Editing an antibody Fv against a halobacterial output domain

The target is a halobacterial output domain-containing protein from Halobacteriales.

Target sequence: MDRQPTYDPTTDTYLTTFSPTDTAASIAVVAALTDVRHCSTTDLEPLYDGLDTDALDALVDGAGPSLEVRFSVDGFGVLVTSTGRIEVTPPE

Starting Fv, with heavy (HC) and light (LC) chains each numbered sequentially: VH: EVQLQQSGADLVKPGASVKLSCTASGFNITLLESHWVKQRPEQGLEWIGRIIALIGSTKYDPKFQGKATITTDTSSNTAYLQLSSLTSEDTAVYYCASQPVTKRSRPLYWGQGTSVTVSS VL: DIQMTQSPASLSASVGETVTITCRASGNINNNLAWYQQKQGKSPQLLVYSASNLADGVPSRFSGSGSGTQYSLKINSLQPEDFGSYYCQHLYGYPATFGGGTKLEIK

A model of the two together, with the target as the first chain:
Amino acid sequence: MDRQPTYDPTTDTYLTTFSPTDTAASIAVVAALTDVRHCSTTDLEPLYDGLDTDALDALVDGAGPSLEVRFSVDGFGVLVTSTGRIEVTPPE
Amino acid sequence: EVQLQQSGADLVKPGASVKLSCTASGFNITLLESHWVKQRPEQGLEWIGRIIALIGSTKYDPKFQGKATITTDTSSNTAYLQLSSLTSEDTAVYYCASQPVTKRSRPLYWGQGTSVTVSS
Amino acid sequence: DIQMTQSPASLSASVGETVTITCRASGNINNNLAWYQQKQGKSPQLLVYSASNLADGVPSRFSGSGSGTQYSLKINSLQPEDFGSYYCQHLYGYPATFGGGTKLEIK
């Protein structure tokens, strides 16, 4: 139920959430991208091609409550926060 | 509840390779963080490495770089540890241990261990 | 890489005594620490996760504490079934190293 992204048509973004204490940021991002693309995880480029997943996870895990990390995966814009928020923006 | 069943004991010659298996039940291995742990006779536990198939991520302790290779086969729900260029220092019990990727702060579930004996 | 220093390496105690085992991390592990008990010939079994949470089915005489780089496992009113080996492990990044272990023997 909480895995379904919420779509905002004014910004063309998909919002989802995760619990940072229970789930690594890299895992949550993969889940969010598969939901937005309606595909299996094997259809995605490995995140390490465009982002060091260990570095992302360490950054989010060590951060205070105001950290935001922005990057691109397969043309998708991704925002991840240290509070467990993910925004996905499809390619134009 | 994750249950892990490991392959049987192996007796191998120096210089050979061995591939140990760990089959999960009760959970899809793609959604597990799967670890391998070494314990030499009468010694402590050594972390070898882990794999998370969901994100294609494998990590090793530097001591095991080049010695150990960790893989998964999702069709058989099995994780593997391959050990190469075996020496007497590789004689040990090897454990697999895993946890759901969404419960990373929670306990590892342990397999029963596989004994590997390297003898000349 | 974070290294775990566990002490003592061995410990003898009588039934009914209280014992404490410690682990020191070479860097802050933010309470990402597990304690395991291992009986001879068996797989390790989880006692404590996240430094202070008892695993299901673990007797309340076990307790974990600590923060930052210093952590302890306390066993109150030691029972005969408590003898064996104990290990800490950090789960704050990789490698997820173990302490050297503590062999607890009953006098």

Every structure and effect on binding described here is a computational prediction, and none has been measured.

The first candidate pairs HC T102→D with LC N32→R. T102, in CDR-H3, only grazes target D22 and T23, while N32, in CDR-L1, has no steady contact. The pair is computed to be favorable and becomes the template. D102 makes the same faint contacts, but R32 forms a salt bridge with target D61. That bridge is a plausible source of the gain, though the edits are not tested separately.

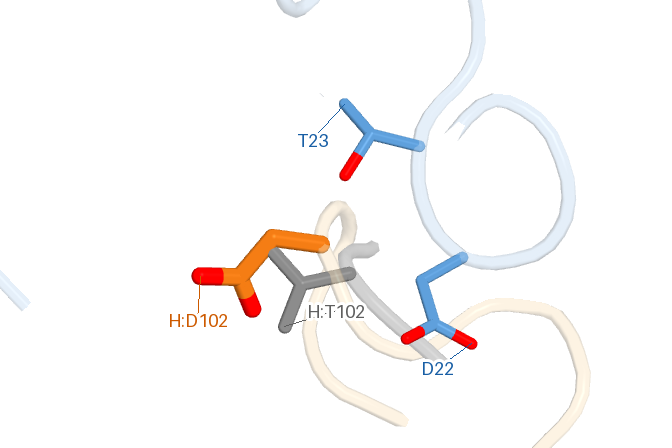
HC T102→D near target D22 and T23, with the old side chain gray, the new one orange and target residues blue. Here and below, any dashes link polar atoms that lie close in one sampled model; the description keeps to bonds found in a majority of the models.

Next come HC R104→Q and R106→N, both in CDR-H3. R104 hydrogen-bonds to the backbone of target P20, pairs backbone to backbone with D22, packs along D22 to A24 and forms a salt bridge with D61. R106 merely brushes D22. This candidate is predicted to bind far worse and is dropped. It has no reliable placement on the target. Removing two positive charges beside acidic residues is probably costly, especially at the heavily engaged R104.

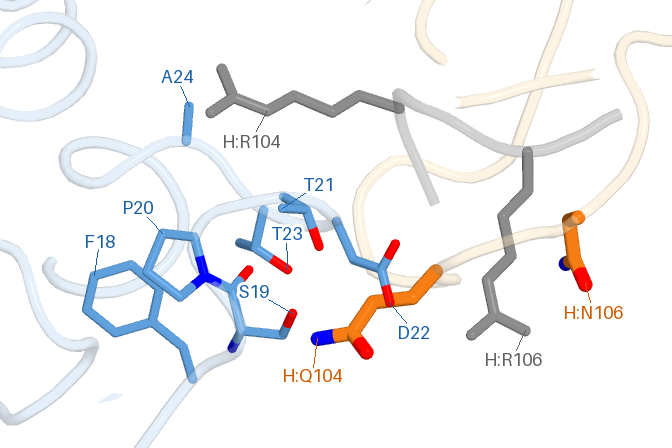
HC R104→Q and R106→N, overlaid on the template's pose, with target F18 through A24.

HC G56→R puts a long side chain at a CDR-H2 position with no steady target contact. The candidate is predicted to bind better and takes over as the template. R56 forms a salt bridge with target E45 and packs against Y48. Nearby, HC R50 gains a salt bridge with target D54, and HC I55 now packs on target S26. Arginine seems well suited here, offering a charged tip to the glutamate and a long stem to the aromatic ring.

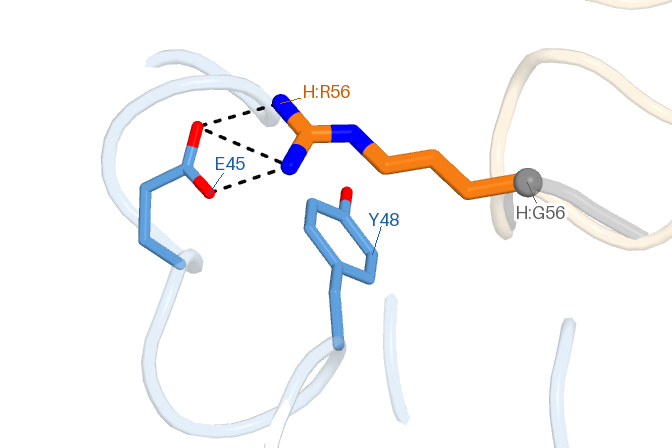
HC G56→R with target E45 and Y48.

HC D102→I replaces an aspartate that by now packs on target M1. The change is computed to be strongly unfavorable, so D102 stays. No dependable pose emerges, which the M1 contact alone hardly explains. Since threonine also allows a complex, the loop may need a small polar residue here.

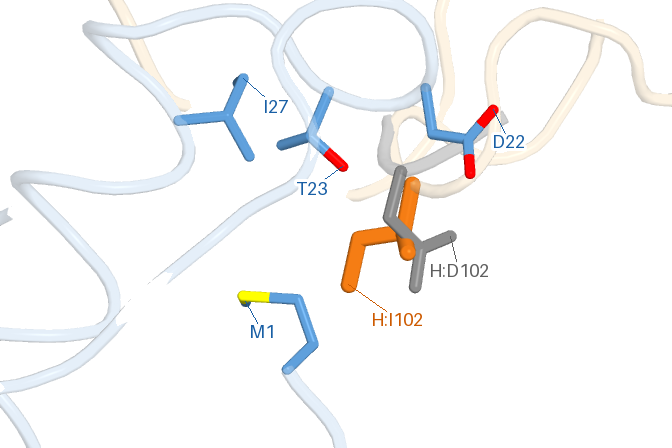
HC D102→I with target M1, D22, T23 and I27.

Another candidate combines HC R104→Y with LC Y92→F. R104 holds the target's P20 to A24 loop and D61, whereas Y92, in CDR-L3, only skims target D61 and G62. Predicted binding is much worse, and neither edit is kept. The binding mode becomes uncertain. Tyrosine cannot reproduce the arginine's salt bridge, a likelier cause than the lost LC hydroxyl, although either could contribute.

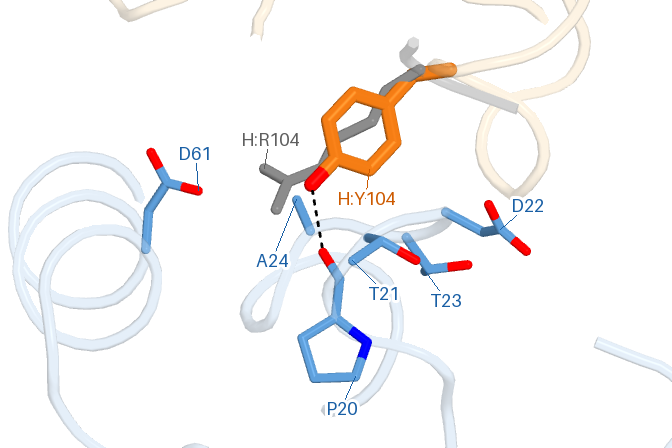
HC R104→Y with target P20 through A24 and D61.

HC R106→Y changes a residue with no steady target contact in this template. The candidate is predicted to bind about as well, and the template stands. The tyrosine just brushes target D22, so little appears to be gained or lost.

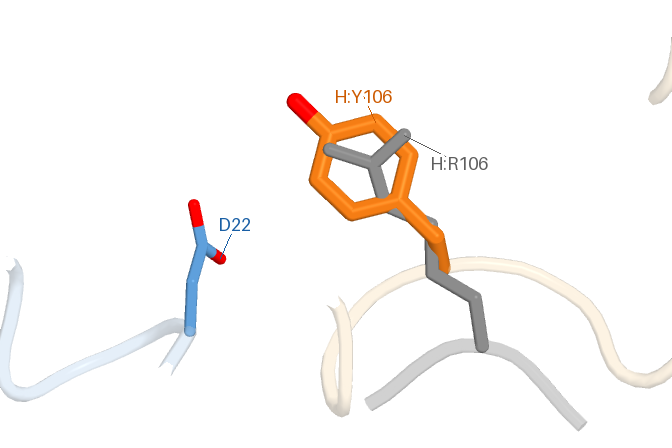
HC R106→Y beside target D22.

HC D102→G and R104→T together remove the side chain resting on target M1 and shorten the one spanning the P20 to A24 loop and D61. The pair is computed to be highly unfavorable and is set aside. The complex has no convincing pose. Threonine is too short and uncharged to stand in for arginine, and glycine may loosen CDR-H3, but their shares cannot be separated.

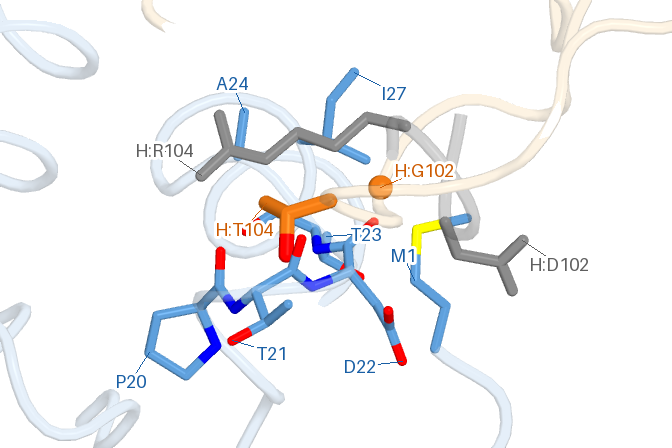
HC D102→G and R104→T, overlaid on the template's pose, with target M1, P20 through A24 and I27.

The next candidate carries HC L54→F and Q99→N. L54, in CDR-H2, packs on target I27, V30 and T41 and has a backbone hydrogen bond to Y48. Q99, in CDR-H3, makes no steady contact. The result is predicted to bind better, and both edits enter the template. F54 keeps the leucine's contacts and adds target A31, suggesting that the ring covers this largely hydrophobic helical patch more fully. N99 still has no steady contact, but HC R106 gains a salt bridge with target D22, so the benefit may come from either loop.

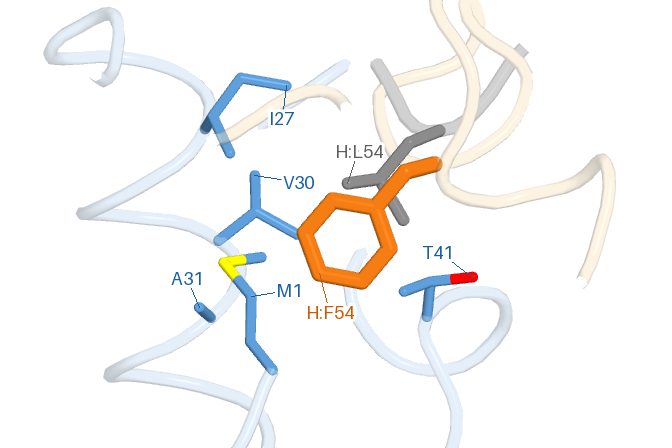
HC L54→F with target M1, I27, V30, A31 and T41.

HC F54→I and V101→I alter two residues that both pack on target I27, with F54 also covering V30, A31 and T41. This combination is computed to be unfavorable and is not adopted. I54 retains only V30 and T41 and loses the hydrogen bond to Y48. I101 still packs on target I27, now joined by HC I52. The reduced coverage at position 54 is the likelier explanation.

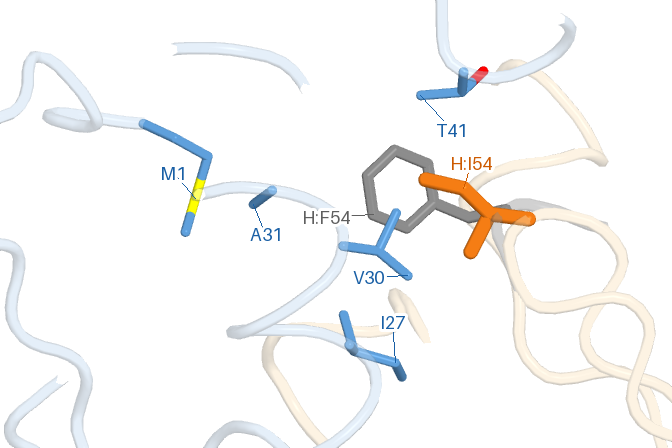
HC F54→I with target M1, I27, V30, A31 and T41.

HC I52→W enlarges a CDR-H2 residue that lightly touches target I27. The candidate is predicted to bind far worse, and isoleucine remains. It cannot be placed on the target with confidence. Presumably there is too little room for an indole, despite the sparse contact beforehand.

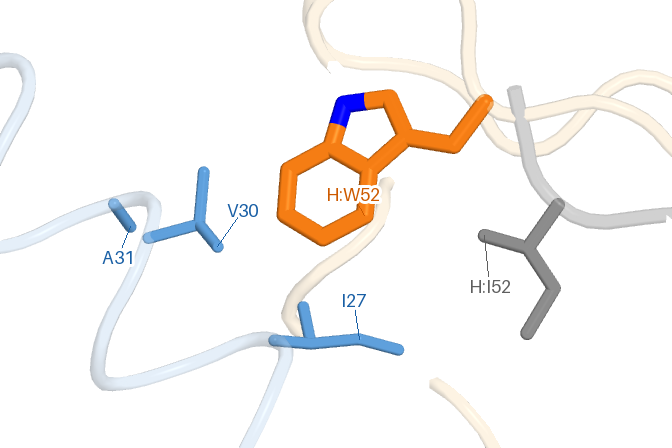
HC I52→W with target I27, V30 and A31.

HC F54→N puts a small amide in place of the ring lying on target I27, V30, A31 and T41. On its own, this edit is computed to be very unfavorable, and it is discarded. N54 only grazes V30, and the hydrogen bond to Y48 is gone. This is the most direct evidence that the patch favors a sizeable hydrophobic partner.

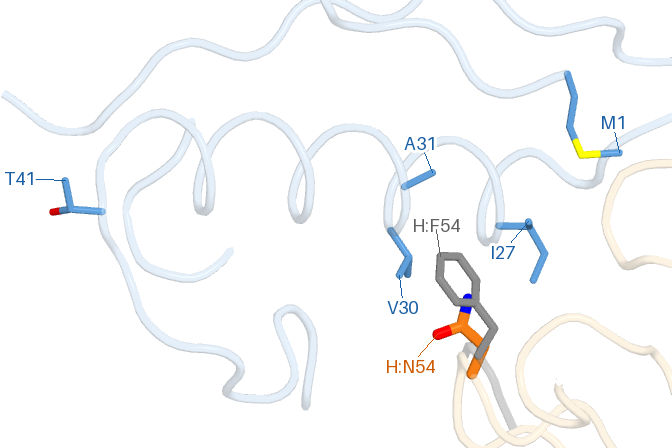
HC F54→N with target M1, I27, V30, A31 and T41.

HC F54→L restores the original residue on that patch, alongside HC P100→R at a CDR-H3 position with no steady contact. The candidate is predicted to bind worse, leaving the template unchanged. Leucine keeps target I27, V30, T41 and the Y48 hydrogen bond but gives up A31. R100 finds no steady partner, and HC R106 loses its salt bridge with target D22. Thinner packing, a CDR-H3 reshaped without its proline, or both could be responsible.

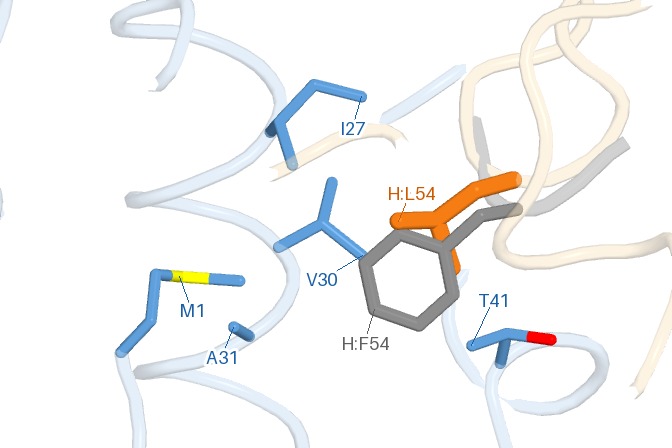
HC F54→L with target M1, I27, V30, A31 and T41.

HC I52→N makes the residue at the edge of target I27 polar. The edit is computed to be unfavorable and is not carried forward. Asparagine touches I27 just as lightly, so the contacts do not explain the loss. Together with the tryptophan result, it suggests that a medium-sized hydrophobe fits best, perhaps by supporting CDR-H2.

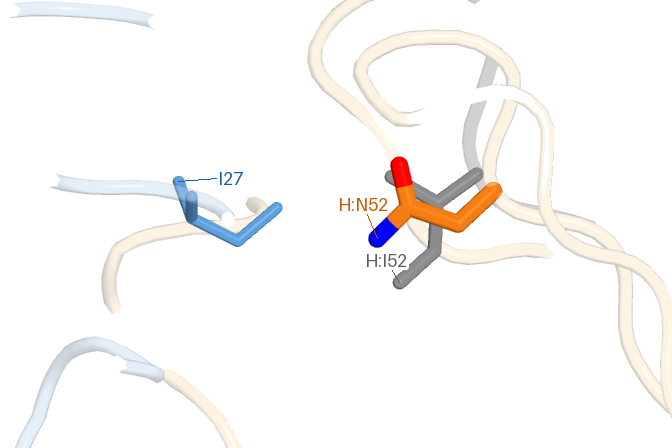
HC I52→N beside target I27.

HC R106→L removes an arginine that now has a salt bridge with target D22. Predicted binding is worse, so the template keeps R106. Leucine has no steady contact, and although HC S105 gains a hydrogen bond to target D22 and HC V101 packs on target M1, these apparently do not compensate. The earlier tyrosine was probably tolerated because that template had no bridge here to lose.

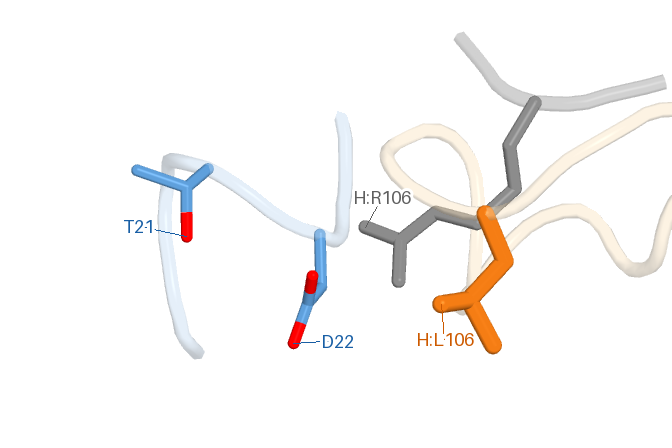
HC R106→L with target T21 and D22.

HC K59→P is tried with HC R104→S. K59, in CDR-H2, packs on target D54 and forms a salt bridge with it, while R104 grips the P20 to A24 loop and D61. This candidate is predicted to bind much worse and is rejected. No well-defined complex results. Each edit removes a salt bridge partner, and proline may also distort the backbone, so neither can be singled out.

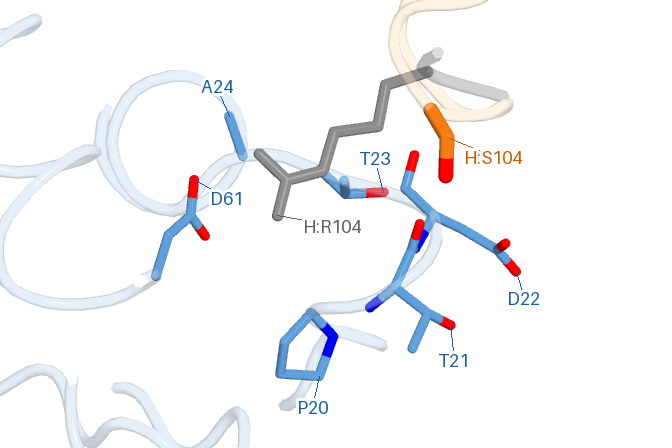
HC R104→S, overlaid on the template's pose, with target P20 through A24 and D61.

The best design overall carries HC L54→F, G56→R, Q99→N and T102→D, plus LC N32→R. It is predicted to bind far better than the starting Fv, with a confidently modelled interface.

Final sequence: VH: EVQLQQSGADLVKPGASVKLSCTASGFNITLLESHWVKQRPEQGLEWIGRIIAFIRSTKYDPKFQGKATITTDTSSNTAYLQLSSLTSEDTAVYYCASNPVDKRSRPLYWGQGTSVTVSS VL: DIQMTQSPASLSASVGETVTITCRASGNINNRLAWYQQKQGKSPQLLVYSASNLADGVPSRFSGSGSGTQYSLKINSLQPEDFGSYYCQHLYGYPATFGGGTKLEIK

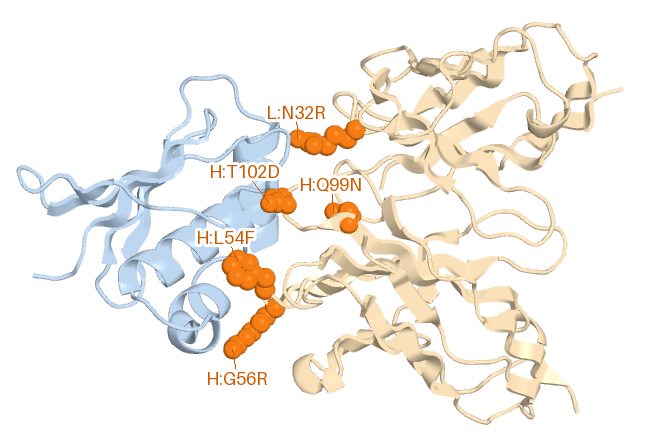
The final complex, with the target pale blue, the binder pale orange and side chains that differ from the start as orange spheres.

The predictions favor hydrophobic packing on the target's I27, V30 and A31 helix, supported by positive charges facing its acidic residues. HC 54 needs a large hydrophobe, with phenylalanine the best of those tried, and HC I55 and V101 complete the packing. HC R56 meets target E45 and Y48, HC R50 and K59 meet target D54, and HC R106 meets target D22. LC R32 reaches target D61 when introduced, but that bridge is not among the final design's contacts.

The target's P20 to A24 loop is held by the backbone of HC K103 and by HC R104, which also reaches target D61. Every candidate lacking R104 is predicted to bind far worse, though each carries a second edit. The models favor keeping that arginine, a small polar residue at HC 102 and isoleucine at HC 52. They argue against a small polar residue at HC 54, a bulky or polar one at HC 52, isoleucine at HC 102, and removing a positive charge that already has an acidic partner.